User: The target is a WGR domain-containing protein from Pseudomonadota, a predicted DNA-binding domain in MolR, and the binder is an antibody Fv. How does the starting design sit?

Target: MRRFELIEGNSSKFWEVEQAASDLNIRWGRIGTAGQSQTKPCADAAKASAAPTRLVAEKTGKGYAEKSVSRRARRSAHRRRNPRR

Starting design: VH: EVQLQESGPSLVKPSQTLSLTCSVTGDSVTSGRWSWIRKFPGNKLEYMGYILYSGRTGYHPSLKSRISITRDTSKNQYYLQLNSVTTEDTATYYCASPSLEVWGAGTTVTVSS VL: DIVLTQSPATLSVTPGDSVSLSCRASQSLHEVLHWYQQKSHESPRLLIKYASESLSGIPSRFSGSGSGTDFTLSINSVETEDFGMYFCQQNVHPIYTFGGGTKLEIK

Folding the sequences together gives this model.
């Protein structure tokens, strides 16, 4: 899982991408919130492995910076989605 | 609509500091990632570094000890400072918008005694 | 370091010829490879983004192809205004790199 953040004035946003088999799990929102999520199916695992490269380049070109994310720091499997979704 | 223009000296002596200004119109330097690139004699391009909306910077490893990129948000400008120049720093210097979509006109800097 | 190797270094053609310029990457870029044109005394101009995406205002005779490590810029029926330098560029890594360039010149 890869995480990117953009802090600009009073705005603080995150964007995350993770490959799960042939799918991409994407999350985004205000830093400190659960945010919103989307699962994008790809044709196969090779396509899912390739797709993040462009998305990341678009985000970093806009000024997002990559952050380290510890998998042990993730909440339990019962983690609830952002209610606003 | 987005326009960039480099300004600064055309001649700098060895061991001095090269200082350049990029003036930006049509967008804010606090929005996205703003870059400096140079082109050497012989048509080789080198990405020098960037400044983010937050003021954080990233630099080419070979320049890290001598380069500084800063900004003045009230003037919508950002700056390149390159310390301890040598004749190998003779180049045309460009500033560029996020994702290098729009480039300034370029300014040629000669480092010579 | 992501190294971009352009070939040939110089390409001599007659106006009306169709040509292909090569860019090879030291590691997979997937599609994240861009092409720039630079004519004498001008700044670089973005021609093609993400290997094959056209841009408004760029003549349709310019097209890009490839993915992974092998990329091609094609110019169908070169015009006299096309002579100059062509560079490929990657932004997969935060410190961008450029290819060494291909000079397109009149034969």
């Amino acid at each position: 899982m890869r995480r990117f953040e953009l802090i600009e004035g009073n705005s603080s946003k995150f964007w995350e991408v993770e490959q799960a088999a042939s799918d991409l799990n994407i999350r985004w929102g205000r830093i400190g919130t659960a945010g919103q999520s989307q699962t994008k199916p790809c044709a196969d695992a090779a396509k899912a492995s390739a797709a993040p490269t462009r998305l990341v380049a678009e985000k970093t070109g806009k000024g997002y910076a990559e952050k380290s994310v510890s998998r042990r720091a993730r909440r339990s499997a019962h983690r609830r989605r952002n209610p606003r979704r | 609509e987005v326009q960039l223009q480099e300004s600064g000296p055309s001649l700098v002596k060895p061991s001095q500091t090269l200082s350049l200004t990029c003036s930006v119109t049509g967008d804010s330097v606090t929005s996205g990632r703003w870059s400096w690139i140079r082109k050497f004699p012989g048509n080789k391009l080198e990405y020098m570094g960037y400044i983010l909306y937050s003021g954080r910077t990233g630099y080419h490893p070979s320049l890290k000890s001598r380069i500084s990129i800063t900004r003045d948000t009230s003037k919508n400008q950002y700056y390149l400072q390159l310390n301890s120049v040598t004749t190998e720093d003779t180049a045309t210097y460009y500033c560029a918008s996020p994702s290098l979509e729009v480039w300034g006109a370029g300014t040629t800097v000669t480092v010579s005694s | 370091d992501i190294v971009l190797t352009q070939s040939p270094a110089t390409l001599s053609v007659t106006p009306g010829d169709s040509v292909s310029l090569s860019c090879r990457a030291s590691q997979s870029l997937h599609e994240v490879l861009h092409w720039y044109q630079q004519k004498s005394h001008e700044s670089p101009r973005l021609l093609i983004k993400y290997a094959s995406e056209s841009l408004s205002g760029i003549p349709s005779r310019f097209s890009g192809s490839g993915s992974g490590t092998d990329f091609t810029l094609s110019i169908n029926s070169v015009e006299t205004e096309d002579f100059g330098m062509y560079f490929c560029q990657q932004n997969v890594h935060p410190i961008y790199t450029f290819g060494g360039g291909t000079k397109l010149e009149i034969k």

Advisor: Numbering is sequential along each chain. Antibody residues are marked HC (heavy chain) or LC (light chain); unmarked residues are the target's. Structures and changes in binding are all predictions, not measurements.

HC Tyr53 lies against Gly63 and the Leu6–Glu8 strand, hydrogen-bonding to the Ile7 backbone, while HC Arg56 sits near the like-charged Lys67. The LC covers a helix: LC His30, Val32 and Val92 meet Thr53, LC Tyr50 leans on Arg54, and LC Glu31 and Glu53 form salt bridges with that arginine.

User: What does serine in place of HC Thr30, in CDR-H1, do?

Advisor: Predicted binding is unchanged. The threonine only grazes Glu8, so its methyl group may matter little, although the variant's placement is uncertain.

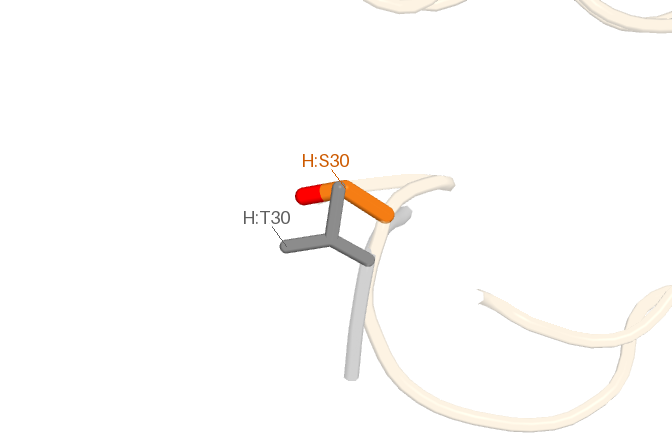
Serine in place of HC Thr30, with no target residue near enough to draw; close-ups show old side chains gray, new ones orange and the target blue. Here and below, any dashes link polar atoms that lie close in one sampled model; only those that persist from model to model count as bonds in the text.

User: What about glycine in place of HC Ser31, lysine in place of HC Tyr53, aspartate in place of LC Glu53 and tyrosine in place of LC Asn91?

Advisor: Computed binding holds level. The lysine meets only Glu8, giving up the ring's other contacts, and the glycine has no steady partner. The aspartate keeps the Arg54 salt bridge, LC Tyr91 rests against Ala57, and HC Arg33 gains hydrogen bonds to the Thr60 and Gly61 backbone. Gains may offset losses.

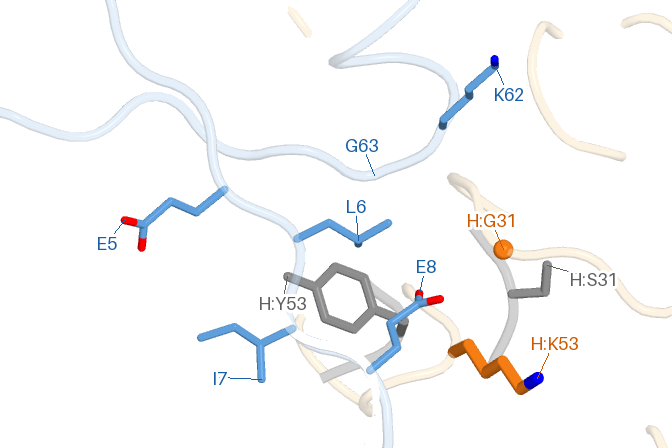
HC Lys53 and Gly31 near the target's Glu5–Glu8 and Gly63.

User: And isoleucine in place of HC Leu52, tryptophan in place of LC Tyr50 and threonine in place of LC Pro94?

Advisor: The predicted effect is positive, and this becomes the parent. In CDR-L2, the larger tryptophan ring extends from Arg54 to Ala57 and Glu58, plausibly covering more helix. The isoleucine settles against Gly63, while the threonine makes no lasting contact. No mutation can be credited alone.

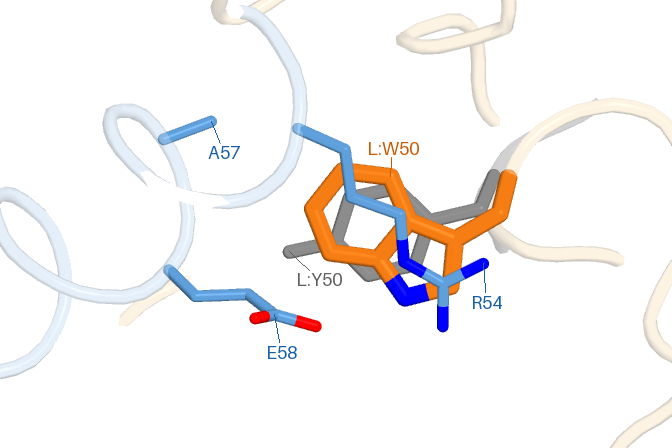
Tryptophan in place of LC Tyr50, beside Arg54, Ala57 and Glu58.

User: How about arginine in place of HC Thr30, asparagine in place of HC Gly32, asparagine in place of HC Arg56 and methionine in place of LC Glu31?

Advisor: The design ranks about the same, so the parent stays. HC Arg30 skims Glu8 and Gly9, HC Asn32 meets Lys62, and the like charge near Lys67 disappears. The methionine touches Arg54 but cannot form a salt bridge, perhaps cancelling any benefit.

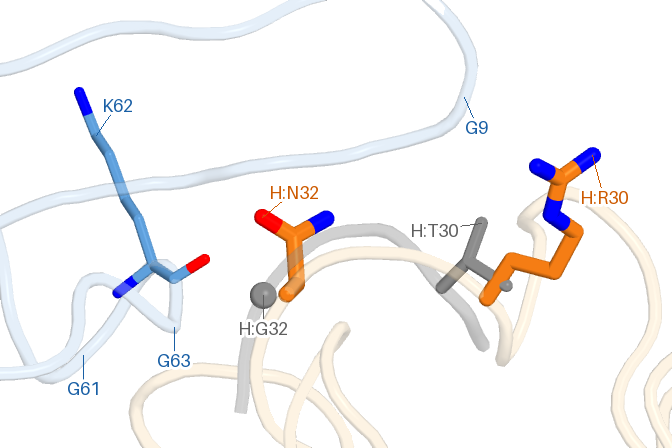
HC Asn32 and Arg30 near Gly9 and Gly61–Gly63.

User: Phenylalanine in place of HC Ser31?

Advisor: Predicted binding is unchanged. The ring makes fuller contact with Glu8, and HC Tyr53 shifts its backbone hydrogen bond from Ile7 to Glu5. Nonpolar bulk seems to offer little beside a carboxylate.

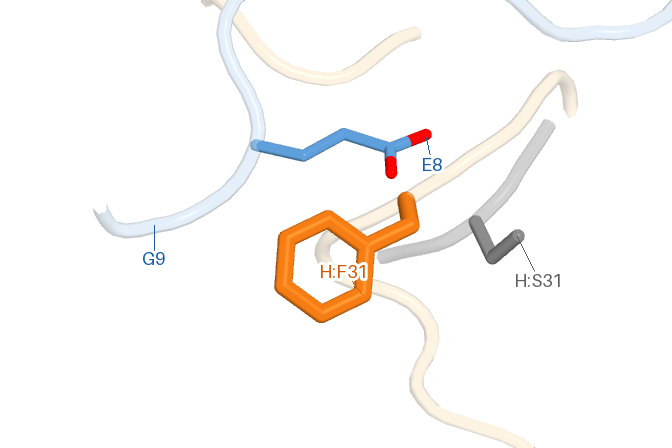
Phenylalanine in place of HC Ser31, by Glu8 and Gly9.

User: What happens with lysine in place of HC Tyr53, proline in place of LC Val32 and tyrosine in place of LC Glu53?

Advisor: Computed binding goes down sharply, and the complex cannot be placed reliably. The mutations remove the ring on the strand, a valine on the helix and a salt-bridge partner of Arg54. The same lysine is tolerated in the second round, so it may not be the cause by itself.

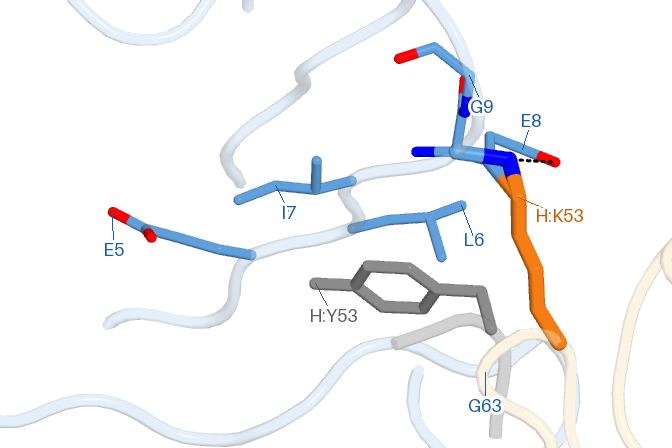
Lysine in place of HC Tyr53, near Glu5–Gly9 and Gly63.

User: Take glutamine in place of HC Gly32, phenylalanine in place of HC Tyr53, glutamate in place of HC Pro98 and methionine in place of LC Leu29.

Advisor: This ranks far worse, with no dependable binding geometry. Phenylalanine lacks tyrosine's hydrogen-bonding hydroxyl, and the glutamine and glutamate might crowd the region around Gly61. The leucine only brushes Thr53 in the parent. Their effects cannot be separated.

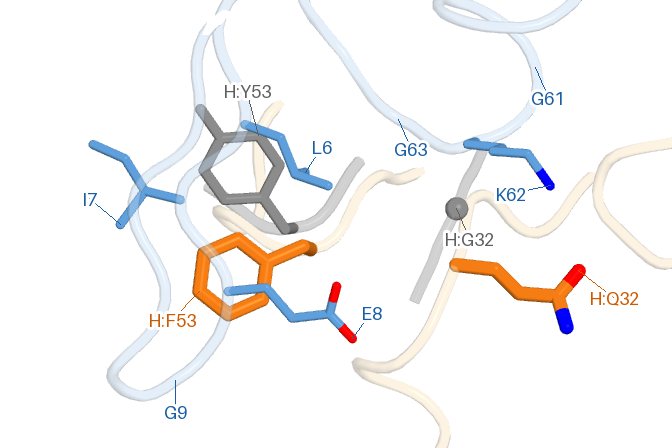
HC Phe53 and Gln32 near Leu6–Gly9 and Gly61–Gly63.

User: Valine in place of HC Thr30?

Advisor: Predicted binding is improved, making this the parent. Like threonine, valine only grazes Glu8, so direct contact does not explain it. HC Tyr53 loses its Ile7 hydrogen bond but gains contact with Glu5 and Ala65, suggesting an indirect adjustment of the loops.

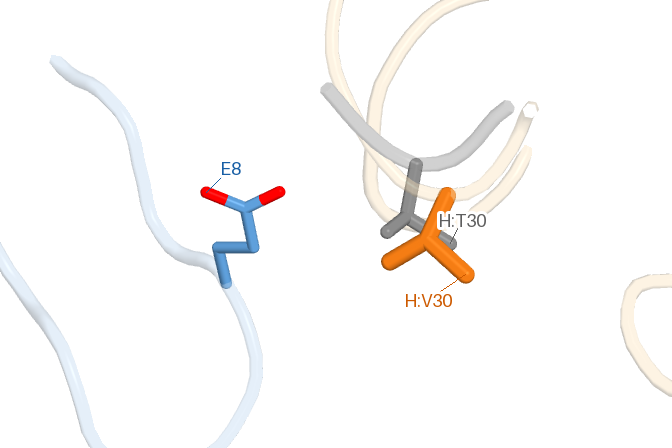
Valine in place of HC Thr30, near Glu8.

User: What of arginine in place of HC Ser31, isoleucine in place of LC Val92 and leucine in place of LC Tyr96?

Advisor: The combination is computed to be unfavorable, despite a new salt bridge from the arginine to Glu8. In CDR-L3, the isoleucine keeps the Thr53 contact, but the leucine loses a light touch on Gly61. HC Tyr53 also leaves Ala65. An exposed charge pair may not repay those losses.

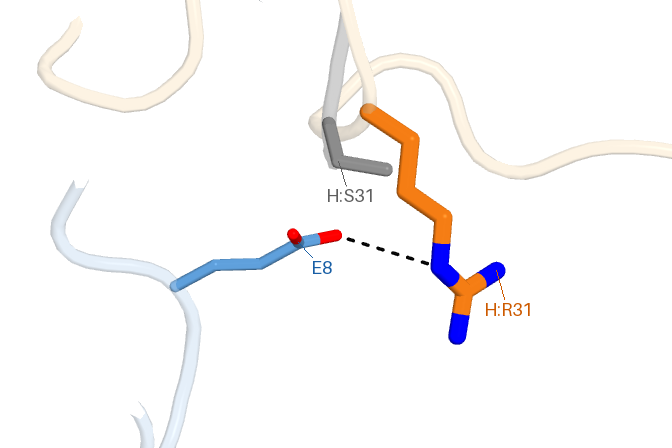
Arginine in place of HC Ser31, beside Glu8.

User: Aspartate in place of HC Ser31, arginine in place of LC Asn91 and lysine in place of LC Tyr96?

Advisor: The predicted effect is strongly negative, and the docking is uncertain. Aspartate could repel Glu8, while the other mutations put charges near Ala57 and Gly61, whose side chains cannot pair with them.

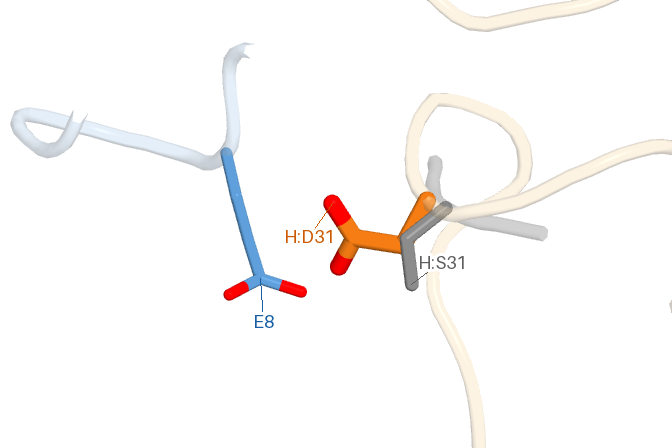
Aspartate in place of HC Ser31, beside Glu8.

User: How do serine in place of HC Arg56, isoleucine in place of LC Leu29, proline in place of LC Glu53 and tryptophan in place of LC Tyr96 fare?

Advisor: Predicted binding is greatly reduced. The tryptophan rests on Gly61, but the other new residues find no stable partner. The arginine's contact with Ala65 and the glutamate's salt bridge to Arg54 vanish, as do backbone hydrogen bonds from HC Gly32 and Arg33. These losses probably outweigh the gains.

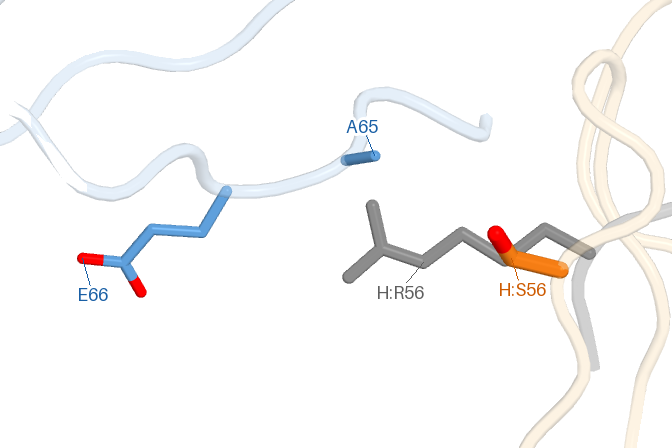
Serine in place of HC Arg56, near Ala65 and Glu66.

User: And lysine in place of HC Ser31, proline in place of HC Ile52, tyrosine in place of LC His30 and tyrosine in place of LC Glu53?

Advisor: Computed binding goes far down, leaving no trustworthy model of the contacts. Proline may distort CDR-H2 over Gly63 and Ala65, tyrosine may crowd Ala50 and Thr53, and Arg54 again loses an acidic partner.

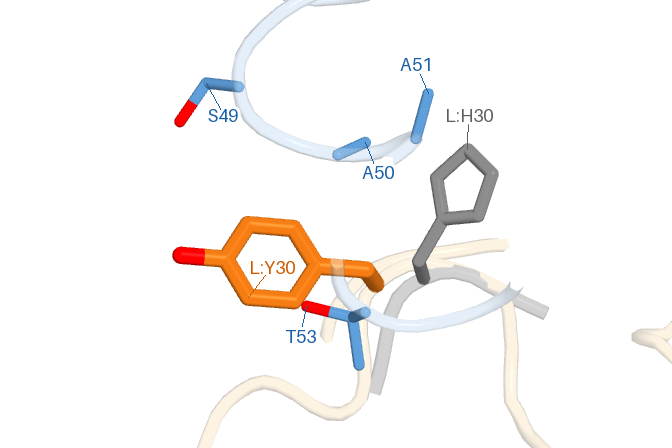
Tyrosine in place of LC His30, near Ser49–Ala51 and Thr53.

User: Tyrosine in place of HC Arg56, in CDR-H2?

Advisor: It ranks worse. The like charge near Lys67 is gone, but the ring finds no steady contact. Losing the Ala65 contact and the backbone hydrogen bond between HC Gly32 and Lys62 may explain the drop.

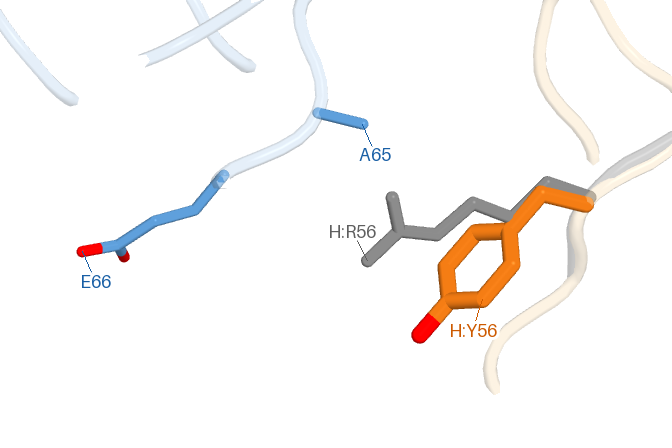
Tyrosine in place of HC Arg56, near Ala65 and Glu66.

User: What about tyrosine in place of HC Arg56 with alanine in place of HC Ser54, serine in place of HC Pro98 and leucine in place of LC Ser54?

Advisor: This set is computed to be favorable and becomes the parent, despite losing backbone hydrogen bonds to Gly61 and Lys62. Here the tyrosine hydrogen-bonds to Lys67. The alanine and leucine make no regular target contact, and the CDR-H3 serine only skims Gly61. They may help indirectly, since the tyrosine alone is unfavorable.

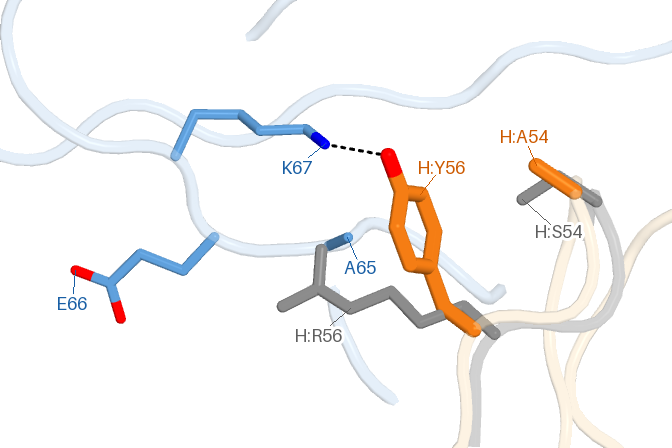
HC Tyr56 and Ala54 near Ala65, Glu66 and Lys67.

User: Serine in place of HC Val30, aspartate in place of HC Tyr56, aspartate in place of LC Glu31 and tyrosine in place of LC Trp50?

Advisor: Predicted binding is reduced. HC Asp56 does not hold Lys67 despite its opposite charge, and the serine loses a faint Gly9 contact. LC Asp31 keeps the Arg54 salt bridge but makes less contact, and the tyrosine misses Ala57. Shorter reach may be the shared problem.

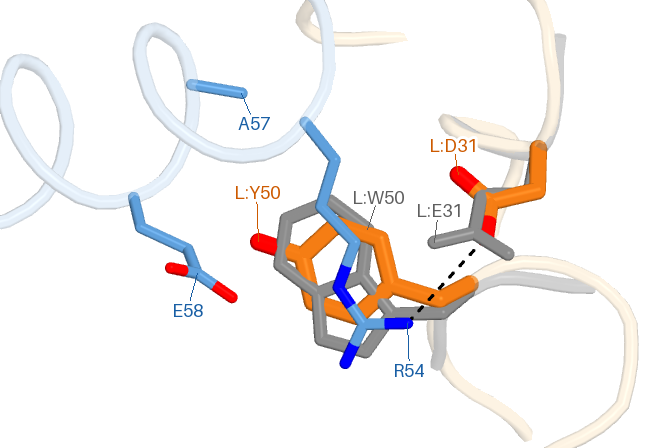
LC Tyr50 and Asp31 beside Arg54, Ala57 and Glu58.

User: Threonine in place of LC Val32, in CDR-L1?

Advisor: Computed binding stays about level, and the parent is retained. Threonine touches Thr53 and Arg54 more lightly, but its similar shape apparently suffices.

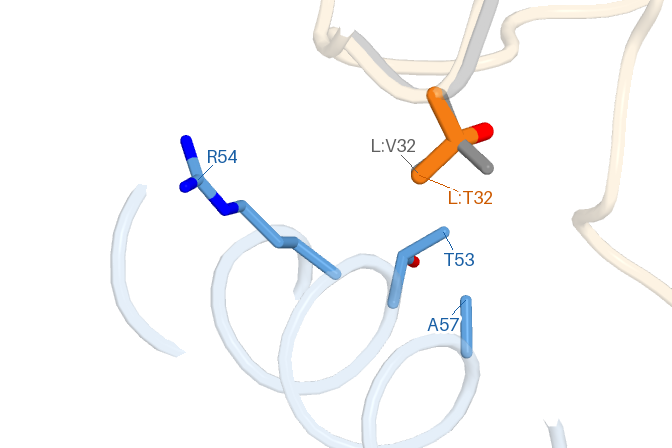
Threonine in place of LC Val32, by Thr53, Arg54 and Ala57.

User: Which design is best overall, and what does this target want?

Advisor: The best carries HC Val30, Ile52, Ala54, Tyr56 and Ser98, with LC Trp50, Leu54 and Thr94. It ranks far better than the start, and its predicted interface is confident.

Final design: VH: EVQLQESGPSLVKPSQTLSLTCSVTGDSVVSGRWSWIRKFPGNKLEYMGYIIYAGYTGYHPSLKSRISITRDTSKNQYYLQLNSVTTEDTATYYCASSSLEVWGAGTTVTVSS VL: DIVLTQSPATLSVTPGDSVSLSCRASQSLHEVLHWYQQKSHESPRLLIKWASELLSGIPSRFSGSGSGTDFTLSINSVETEDFGMYFCQQNVHTIYTFGGGTKLEIK

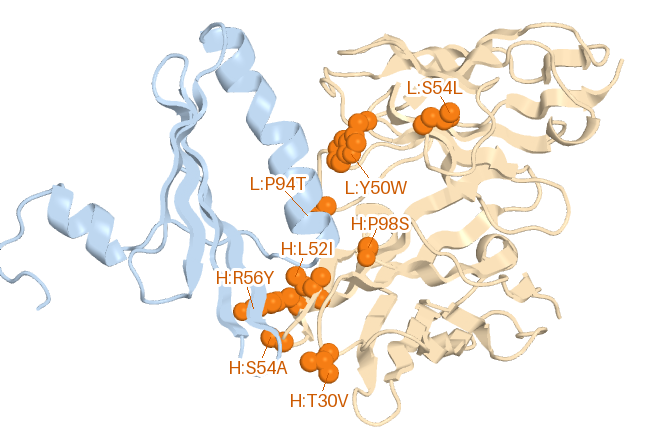
The final complex, with the target pale blue, the binder pale orange and changed side chains as orange spheres.

On the helix, the predictions favor a broad aromatic at LC 50 across Arg54, Ala57 and Glu58, with acids at LC 31 and 53 flanking Arg54. Compact side chains at LC 32 and 92 join LC His30 around Thr53.

On the strand and nearby loop, they favor HC Tyr53 spanning Glu5–Ile7 and Ala65, HC Ile52 over Gly63, and valine at HC 30. HC Ser31 suffices to hydrogen-bond with Glu8. HC Tyr56 can bond to Lys67, but is favorable only alongside other mutations.

The things to avoid, though seen only in combinations, are removing the acid at LC 53, putting proline at contact positions, and placing charges at HC 31 or near Ala57 and Gly61.